# Swaps in a nanobody against a DUF1798 family protein

The target is a DUF1798 family protein from Metabacillus.

Target sequence: MKKLEERIVYYSKQLLLYNDECLNRFMNGMKKEDVLFFEQVKPEFEAITEVARKWKEEAVNWVKEKKPKYIHELQIDSTIQNIEQIILQSFYKDTNKQRFTNLHHSVQYVLDSIISETEKSNKVNF

Starting nanobody, numbered sequentially along the chain: QVQLQESGGGLVQAGGSLRLSCAASGSSFPFSRAGWYRQAPGKQREFVAISRTSFDLYAGSVKGRFTISRDNAKNTVYLQMNSLEPEDTAVYYCNVMDGGGGYWGQGTQVTVSA

All structures here, and all verdicts on whether a swap alters binding, are computed rather than measured.

## Round 1: R52I and G102F

How would R52I and G102F change the nanobody's interaction with the target?

Prediction: They would weaken it. In CDR2, the binder's Arg52 lies against target Leu16, forms salt bridges with Asp20 and Asp112, and hydrogen-bonds to Gln108. In CDR3, the Gly102 backbone bonds to target Asn28. The variant has no reliable pose. Removing a positive charge beside two aspartates is a plausible cost, though the bulky phenylalanine may contribute.

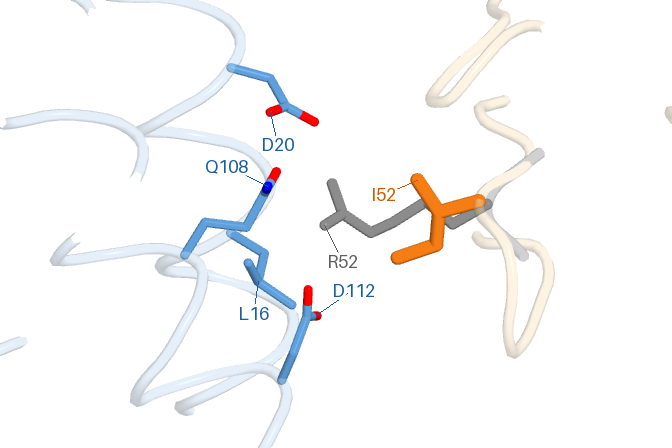
R52I on the earlier pose, with the old side chain gray, the new one orange, and target Leu16, Asp20, Gln108 and Asp112 blue. Here and below, any dashes link polar atoms that lie close in one sampled model; the text counts only contacts that most of the models share.

## Round 2: D98V and G100Y

What would you expect D98V and G100Y to do to binding strength, if anything?

Prediction: Probably weaken it. In the binder's CDR3, Asp98 has no lasting target contact, while the Gly100 backbone hydrogen-bonds to target Lys97. The variant's placement is uncertain. Either swap might reshape the loop, but the contacts do not settle the cause.

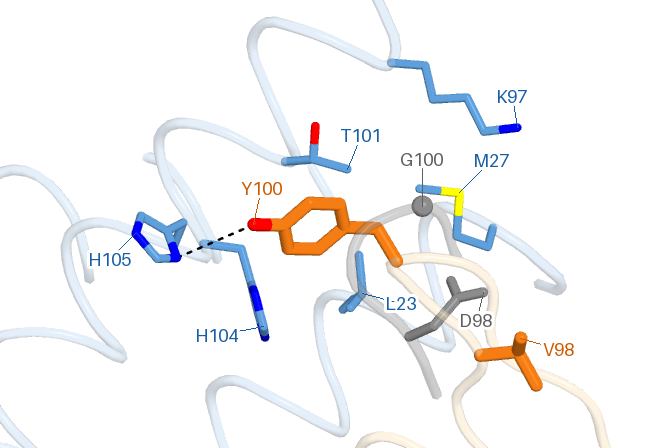
G100Y and D98V with target Leu23, Met27, Lys97, Thr101, His104 and His105.

## Round 3: G102S

After G102S, how well does this nanobody bind?

Prediction: Probably better than before. Gly102 offers only a backbone hydrogen bond to target Asn28, whereas Ser102 bonds to both Asn24 and Asn28 and rests against Met27. A small hydroxyl side chain seems to suit these amides on the target helix, even though the binder's Arg33 stops packing against target Asp20. G102S is carried forward into the parent sequence, the running best on which swaps are made.

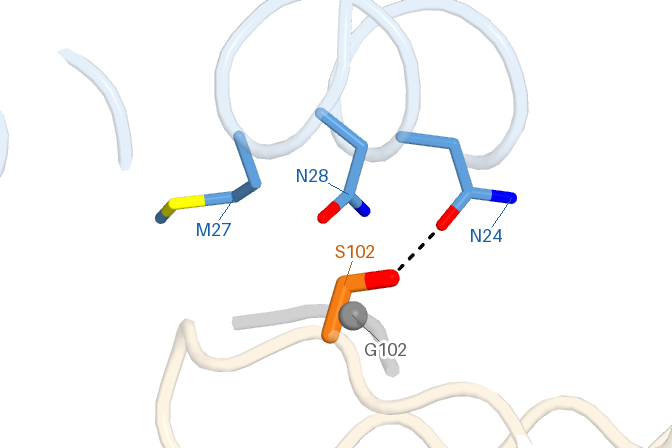
G102S with target Asn24, Met27 and Asn28.

## Round 4: G100H

What is your verdict on G100H: a help, a hindrance, or neither for binding?

Prediction: Neither, really. Gly100 now only grazes target Leu23, Met27, Lys97 and Thr101, and His100 makes a backbone hydrogen bond to Lys97. Elsewhere the binder's Tyr37 gains a bond to target Glu21, but its Asn95 loses one to target Asn24 and its Ser102 leaves target Met27. Gains and losses may cancel, and the parent sequence keeps glycine.

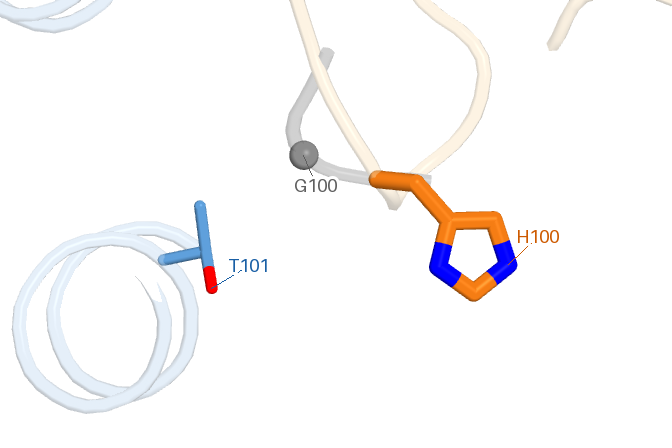
G100H with target Thr101.

## Round 5: R33L and S54D

How would R33L and S54D change the interaction with the target?

Prediction: They would weaken it greatly. Arg33, in CDR1, hydrogen-bonds to target Gln108, and Ser54, in CDR2, just brushes target Glu119. No dependable pose emerges for the variant. A leucine side chain cannot hydrogen-bond, and aspartate might repel the glutamate, so either swap could be responsible.

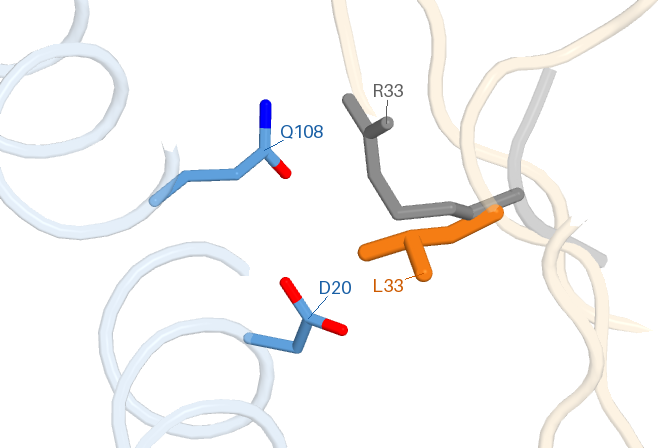
R33L on the earlier pose, with target Asp20 and Gln108.

## Round 6: R52G, N95S and G100M

What should we expect R52G, N95S and G100M to do to binding strength?

Prediction: Probably weaken it sharply. The binder's Arg52 lies against target Leu16 and pairs with Asp20. In CDR3, Asn95 bonds to target Asn24, while Gly100 makes only glancing contacts. The variant cannot be placed with confidence. Glycine removes both the reach and the charge of arginine, a likely cost that cannot be separated from the other swaps.

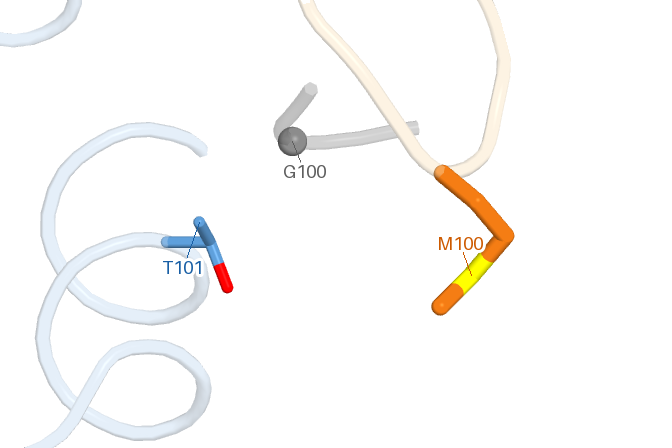
G100M on the earlier pose, with target Thr101.

## Round 7: R33Q and N95L

After R33Q and N95L, how well does the nanobody bind?

Prediction: Probably far less well than before. In the parent sequence, Arg33 hydrogen-bonds to target Gln108 and Asn95 to target Asn24. Glutamine is shorter than arginine and uncharged, and leucine is nonpolar, so both bonds may be lost, although the new pose is too uncertain to tell.

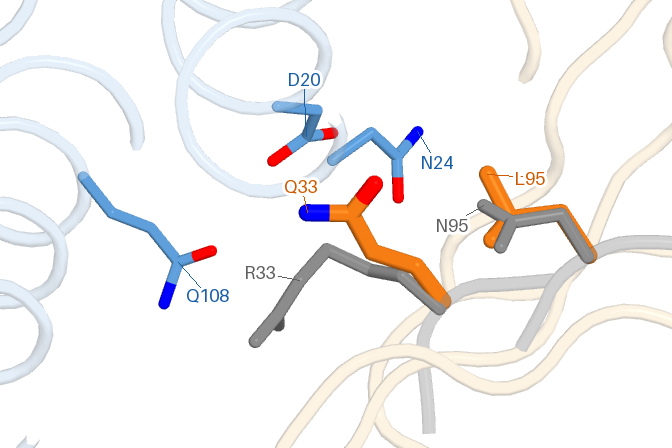
R33Q and N95L on the earlier pose, with target Asp20, Asn24 and Gln108.

## Round 8: R33S and S102P

Are R33S and S102P a help, a hindrance, or neither for binding?

Prediction: A major hindrance. The swaps replace Arg33, bonded to target Gln108, and Ser102, which bonds to target Asn24 and Asn28 and touches Met27. The variant finds no convincing pose. Serine may be too short at position 33, while proline has neither a hydroxyl nor a backbone NH with which to donate a hydrogen bond.

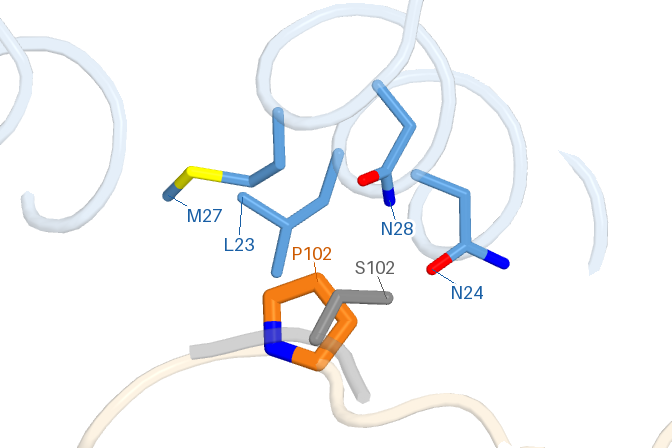
S102P with target Leu23, Asn24, Met27 and Asn28.

## Round 9: M97I and G100H

How would M97I and G100H alter the interaction with the target?

Prediction: They would strengthen it. In CDR3, Met97 sits against target Asp20 and Asn24, whereas Ile97 sits against Asp20 and Leu23, a more natural partner for a branched hydrocarbon. His100 again replaces glycine's faint contacts with a backbone bond to target Lys97. Since G100H alone changes little on this same parent sequence, the gain probably comes from isoleucine, by itself or together with histidine. Both swaps are carried forward.

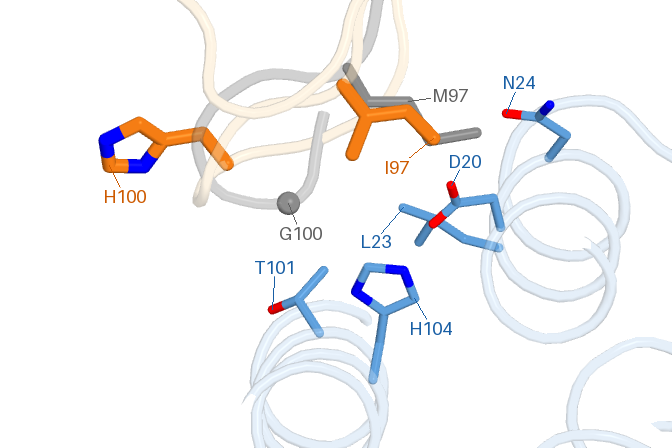
M97I and G100H with target Asp20, Leu23, Asn24, Thr101 and His104.

## Round 10: S28T, R33H and L57D

What would you expect S28T, R33H and L57D to do to binding strength?

Prediction: Probably strengthen it greatly. In the current parent sequence, Arg33 packs against target Asp20 and forms a salt bridge with it. His33 keeps the packing and makes a hydrogen bond instead. In CDR2, Leu57 rests on target Leu17, whereas Asp57 rests on target Lys13. Binder position 28 has no stable contact before or after.

Elsewhere, the binder's Ser102 gains a backbone bond to target Asn28 and loses its bond to Asn24, which gains one from framework Trp104. The binder's Arg52 loses its salt bridge to target Asp112. Compact histidine may fit neatly beside Asp20, and aspartate may suit the charge of Lys13, but no swap is tested alone. All three enter the parent sequence.

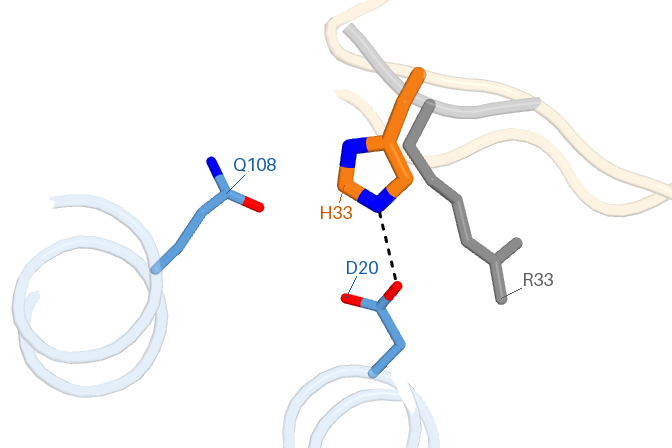
R33H with target Asp20 and Gln108.

## Round 11: H100W, G101I and S102W

After H100W, G101I and S102W, how well does the nanobody bind?

Prediction: Probably much less well than before. This CDR3 stretch uses its backbone to bond, from His100 to target Lys97 and from Ser102 to target Asn28. Ser102 also nestles against target Leu23 and Asn24, and Gly101 skims target Leu23 and Met27. The variant lacks a trustworthy pose; three bulky neighbours may keep the backbone from approaching so closely.

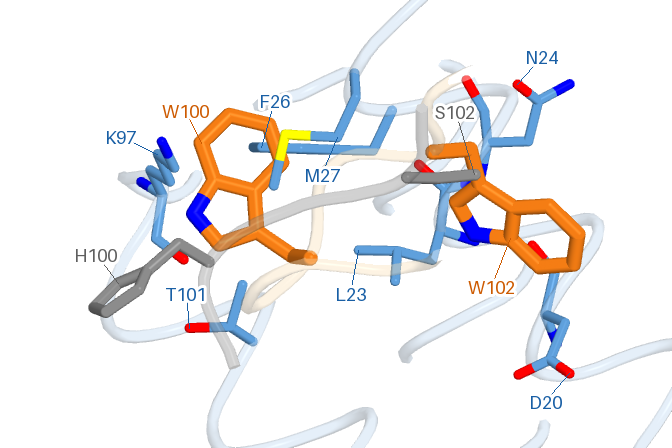
H100W and S102W on the earlier pose, with target residues including Leu23, Asn24, Met27 and Lys97.

## Round 12: S32G and R52S

What is your verdict on S32G and R52S: a help, a hindrance, or neither?

Prediction: A large hindrance. Ser32, in CDR1, hardly reaches target Gln108, while Arg52 holds target Leu16 and Asp20 through packing and a salt bridge. The new contacts are unresolved. Losing arginine seems the likelier cause, though glycine could also loosen CDR1.

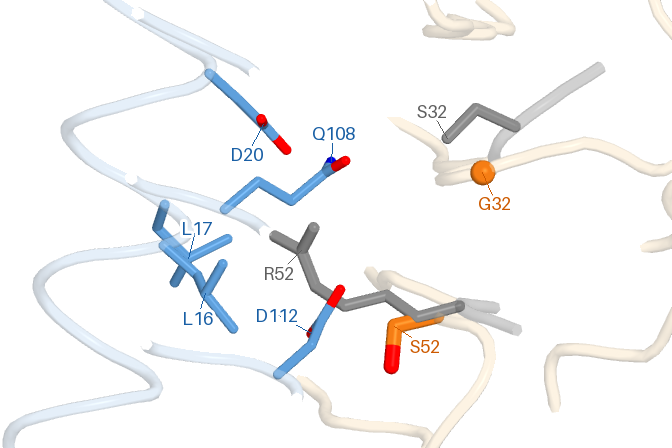
R52S and S32G with target Leu16, Leu17, Asp20, Gln108 and Asp112.

## Round 13: R52S and F55L

How would R52S and F55L change the interaction with the target?

Prediction: They would weaken it severely. Serine cannot reproduce the salt bridge from the binder's Arg52 to target Asp20. Nearby in CDR2, Phe55 lies across target Lys13, Leu16 and Ile115, a patch that leucine may cover less fully. Without a settled pose or separate tests, the blame cannot be divided.

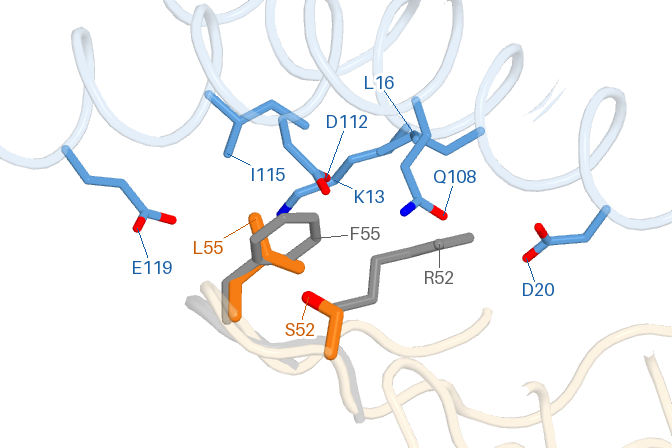
F55L and R52S on the earlier pose, with target residues including Lys13, Leu16, Asp20 and Ile115.

## Round 14: H33S, S54Y and S102P

What, if anything, would H33S, S54Y and S102P do to binding strength?

Prediction: Probably weaken it. His33 bonds to and packs against target Asp20, which Ser33 scarcely reaches. Ser54 only brushes target Glu119, whereas Tyr54 leans on target Asp112 and Ser116. Pro102 keeps serine's packing against target Leu23 and Asn24 and adds Met27, but loses the backbone bond to Asn28. The added packing apparently fails to repay the lost hydrogen bonds.

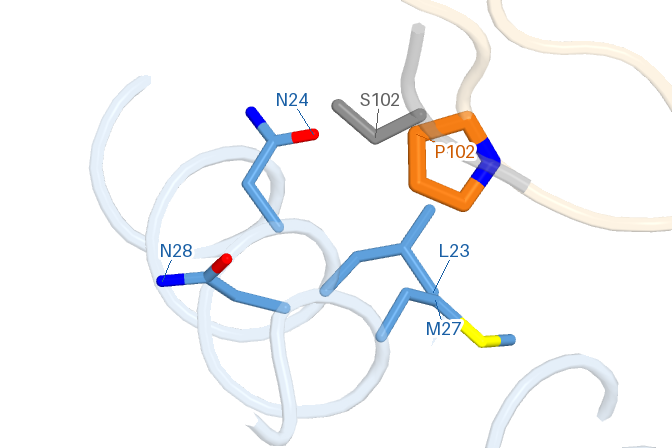
S102P with target Leu23, Asn24, Met27 and Asn28.

## Round 15: I50N, D57Y and H100M

After I50N, D57Y and H100M, how well does the nanobody bind?

Prediction: Probably far less well than before. In the parent sequence, Ile50 of CDR2 grazes target Asp20, Asp57 meets target Lys13, and the His100 backbone bonds to target Lys97. The variant's pose is unclear. Tyrosine removes a negative charge near Lys13, and asparagine might disturb the nanobody's own packing, but neither explanation is established.

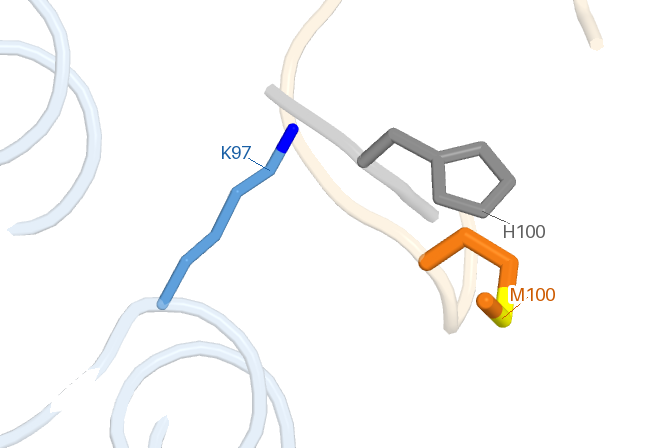
H100M with target Lys97.

## Round 16: R52K and F55L

Would you call R52K and F55L a help, a hindrance, or neither for binding?

Prediction: A severe hindrance. The binder's Arg52 pairs with target Asp20 and shares target Leu16 with Phe55, which also covers target Lys13 and Ile115. Lysine keeps the charge and leucine stays hydrophobic, yet no reliable pose results. This suggests that arginine's flat guanidinium group, phenylalanine's ring, or both matter for the fit.

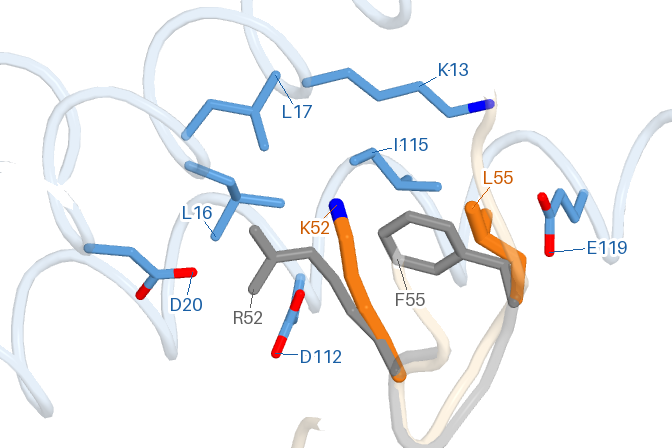
R52K and F55L on the earlier pose, with target residues including Lys13, Leu16, Asp20 and Ile115.

## Round 17: S54Y, D57A and S102P

How would S54Y, D57A and S102P change the interaction with the target?

Prediction: They would weaken it greatly. The binder's Ser54 is only just in touch with target Glu119, but its Asp57 rests on target Lys13 and its Ser102 engages target Leu23, Asn24 and Asn28. The variant cannot be positioned reliably. S54Y and S102P fare less badly alongside H33S in round 14, hinting that, in their company, losing Asp57 costs more than losing His33.

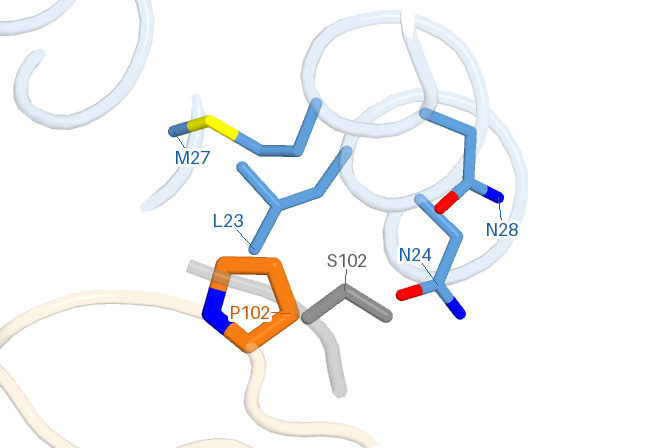
S102P with target Leu23, Asn24, Met27 and Asn28.

## What does this target want from a binder?

The best design overall comes from round 10 and carries S28T, R33H, L57D, M97I, G100H and G102S. It is predicted to bind far better than the starting nanobody, with a confidently modelled interface.

Final sequence: QVQLQESGGGLVQAGGSLRLSCAASGSTFPFSHAGWYRQAPGKQREFVAISRTSFDDYAGSVKGRFTISRDNAKNTVYLQMNSLEPEDTAVYYCNVIDGHGSYWGQGTQVTVSA

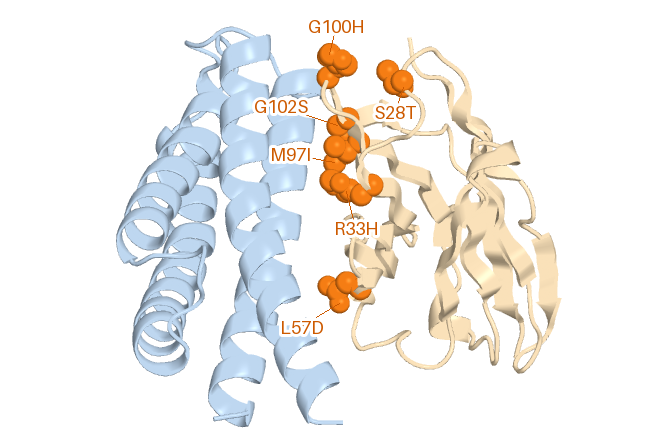
The whole final complex, with the target pale blue, the binder pale orange, and side chains that differ from the start as orange spheres.

The predictions favor a binder that surrounds target Asp20, with Arg52 supplying a salt bridge, His33 a hydrogen bond, and Ile97 branched packing that extends to target Leu23. Aromatic side chains cover the neighbouring helical surface: framework Phe47 on target Leu17, and Phe55 on target Lys13, Leu16 and Ile115. The favored design also sets an acidic Asp57 against target Lys13, though its benefit is not isolated.

In CDR3, the predictions favor a small polar serine at 102 beside target Asn24 and Asn28, with framework Trp104 also bonding to Asn24. Position 100 accepts histidine and reaches target Lys97 through its backbone.

They disfavor every tested combination that replaces Arg52, even with lysine, as well as those that put leucine at 55, remove Asp57, or place proline or a large aromatic at 102. Because these swaps all come with others, the warnings apply most firmly to the combinations tried.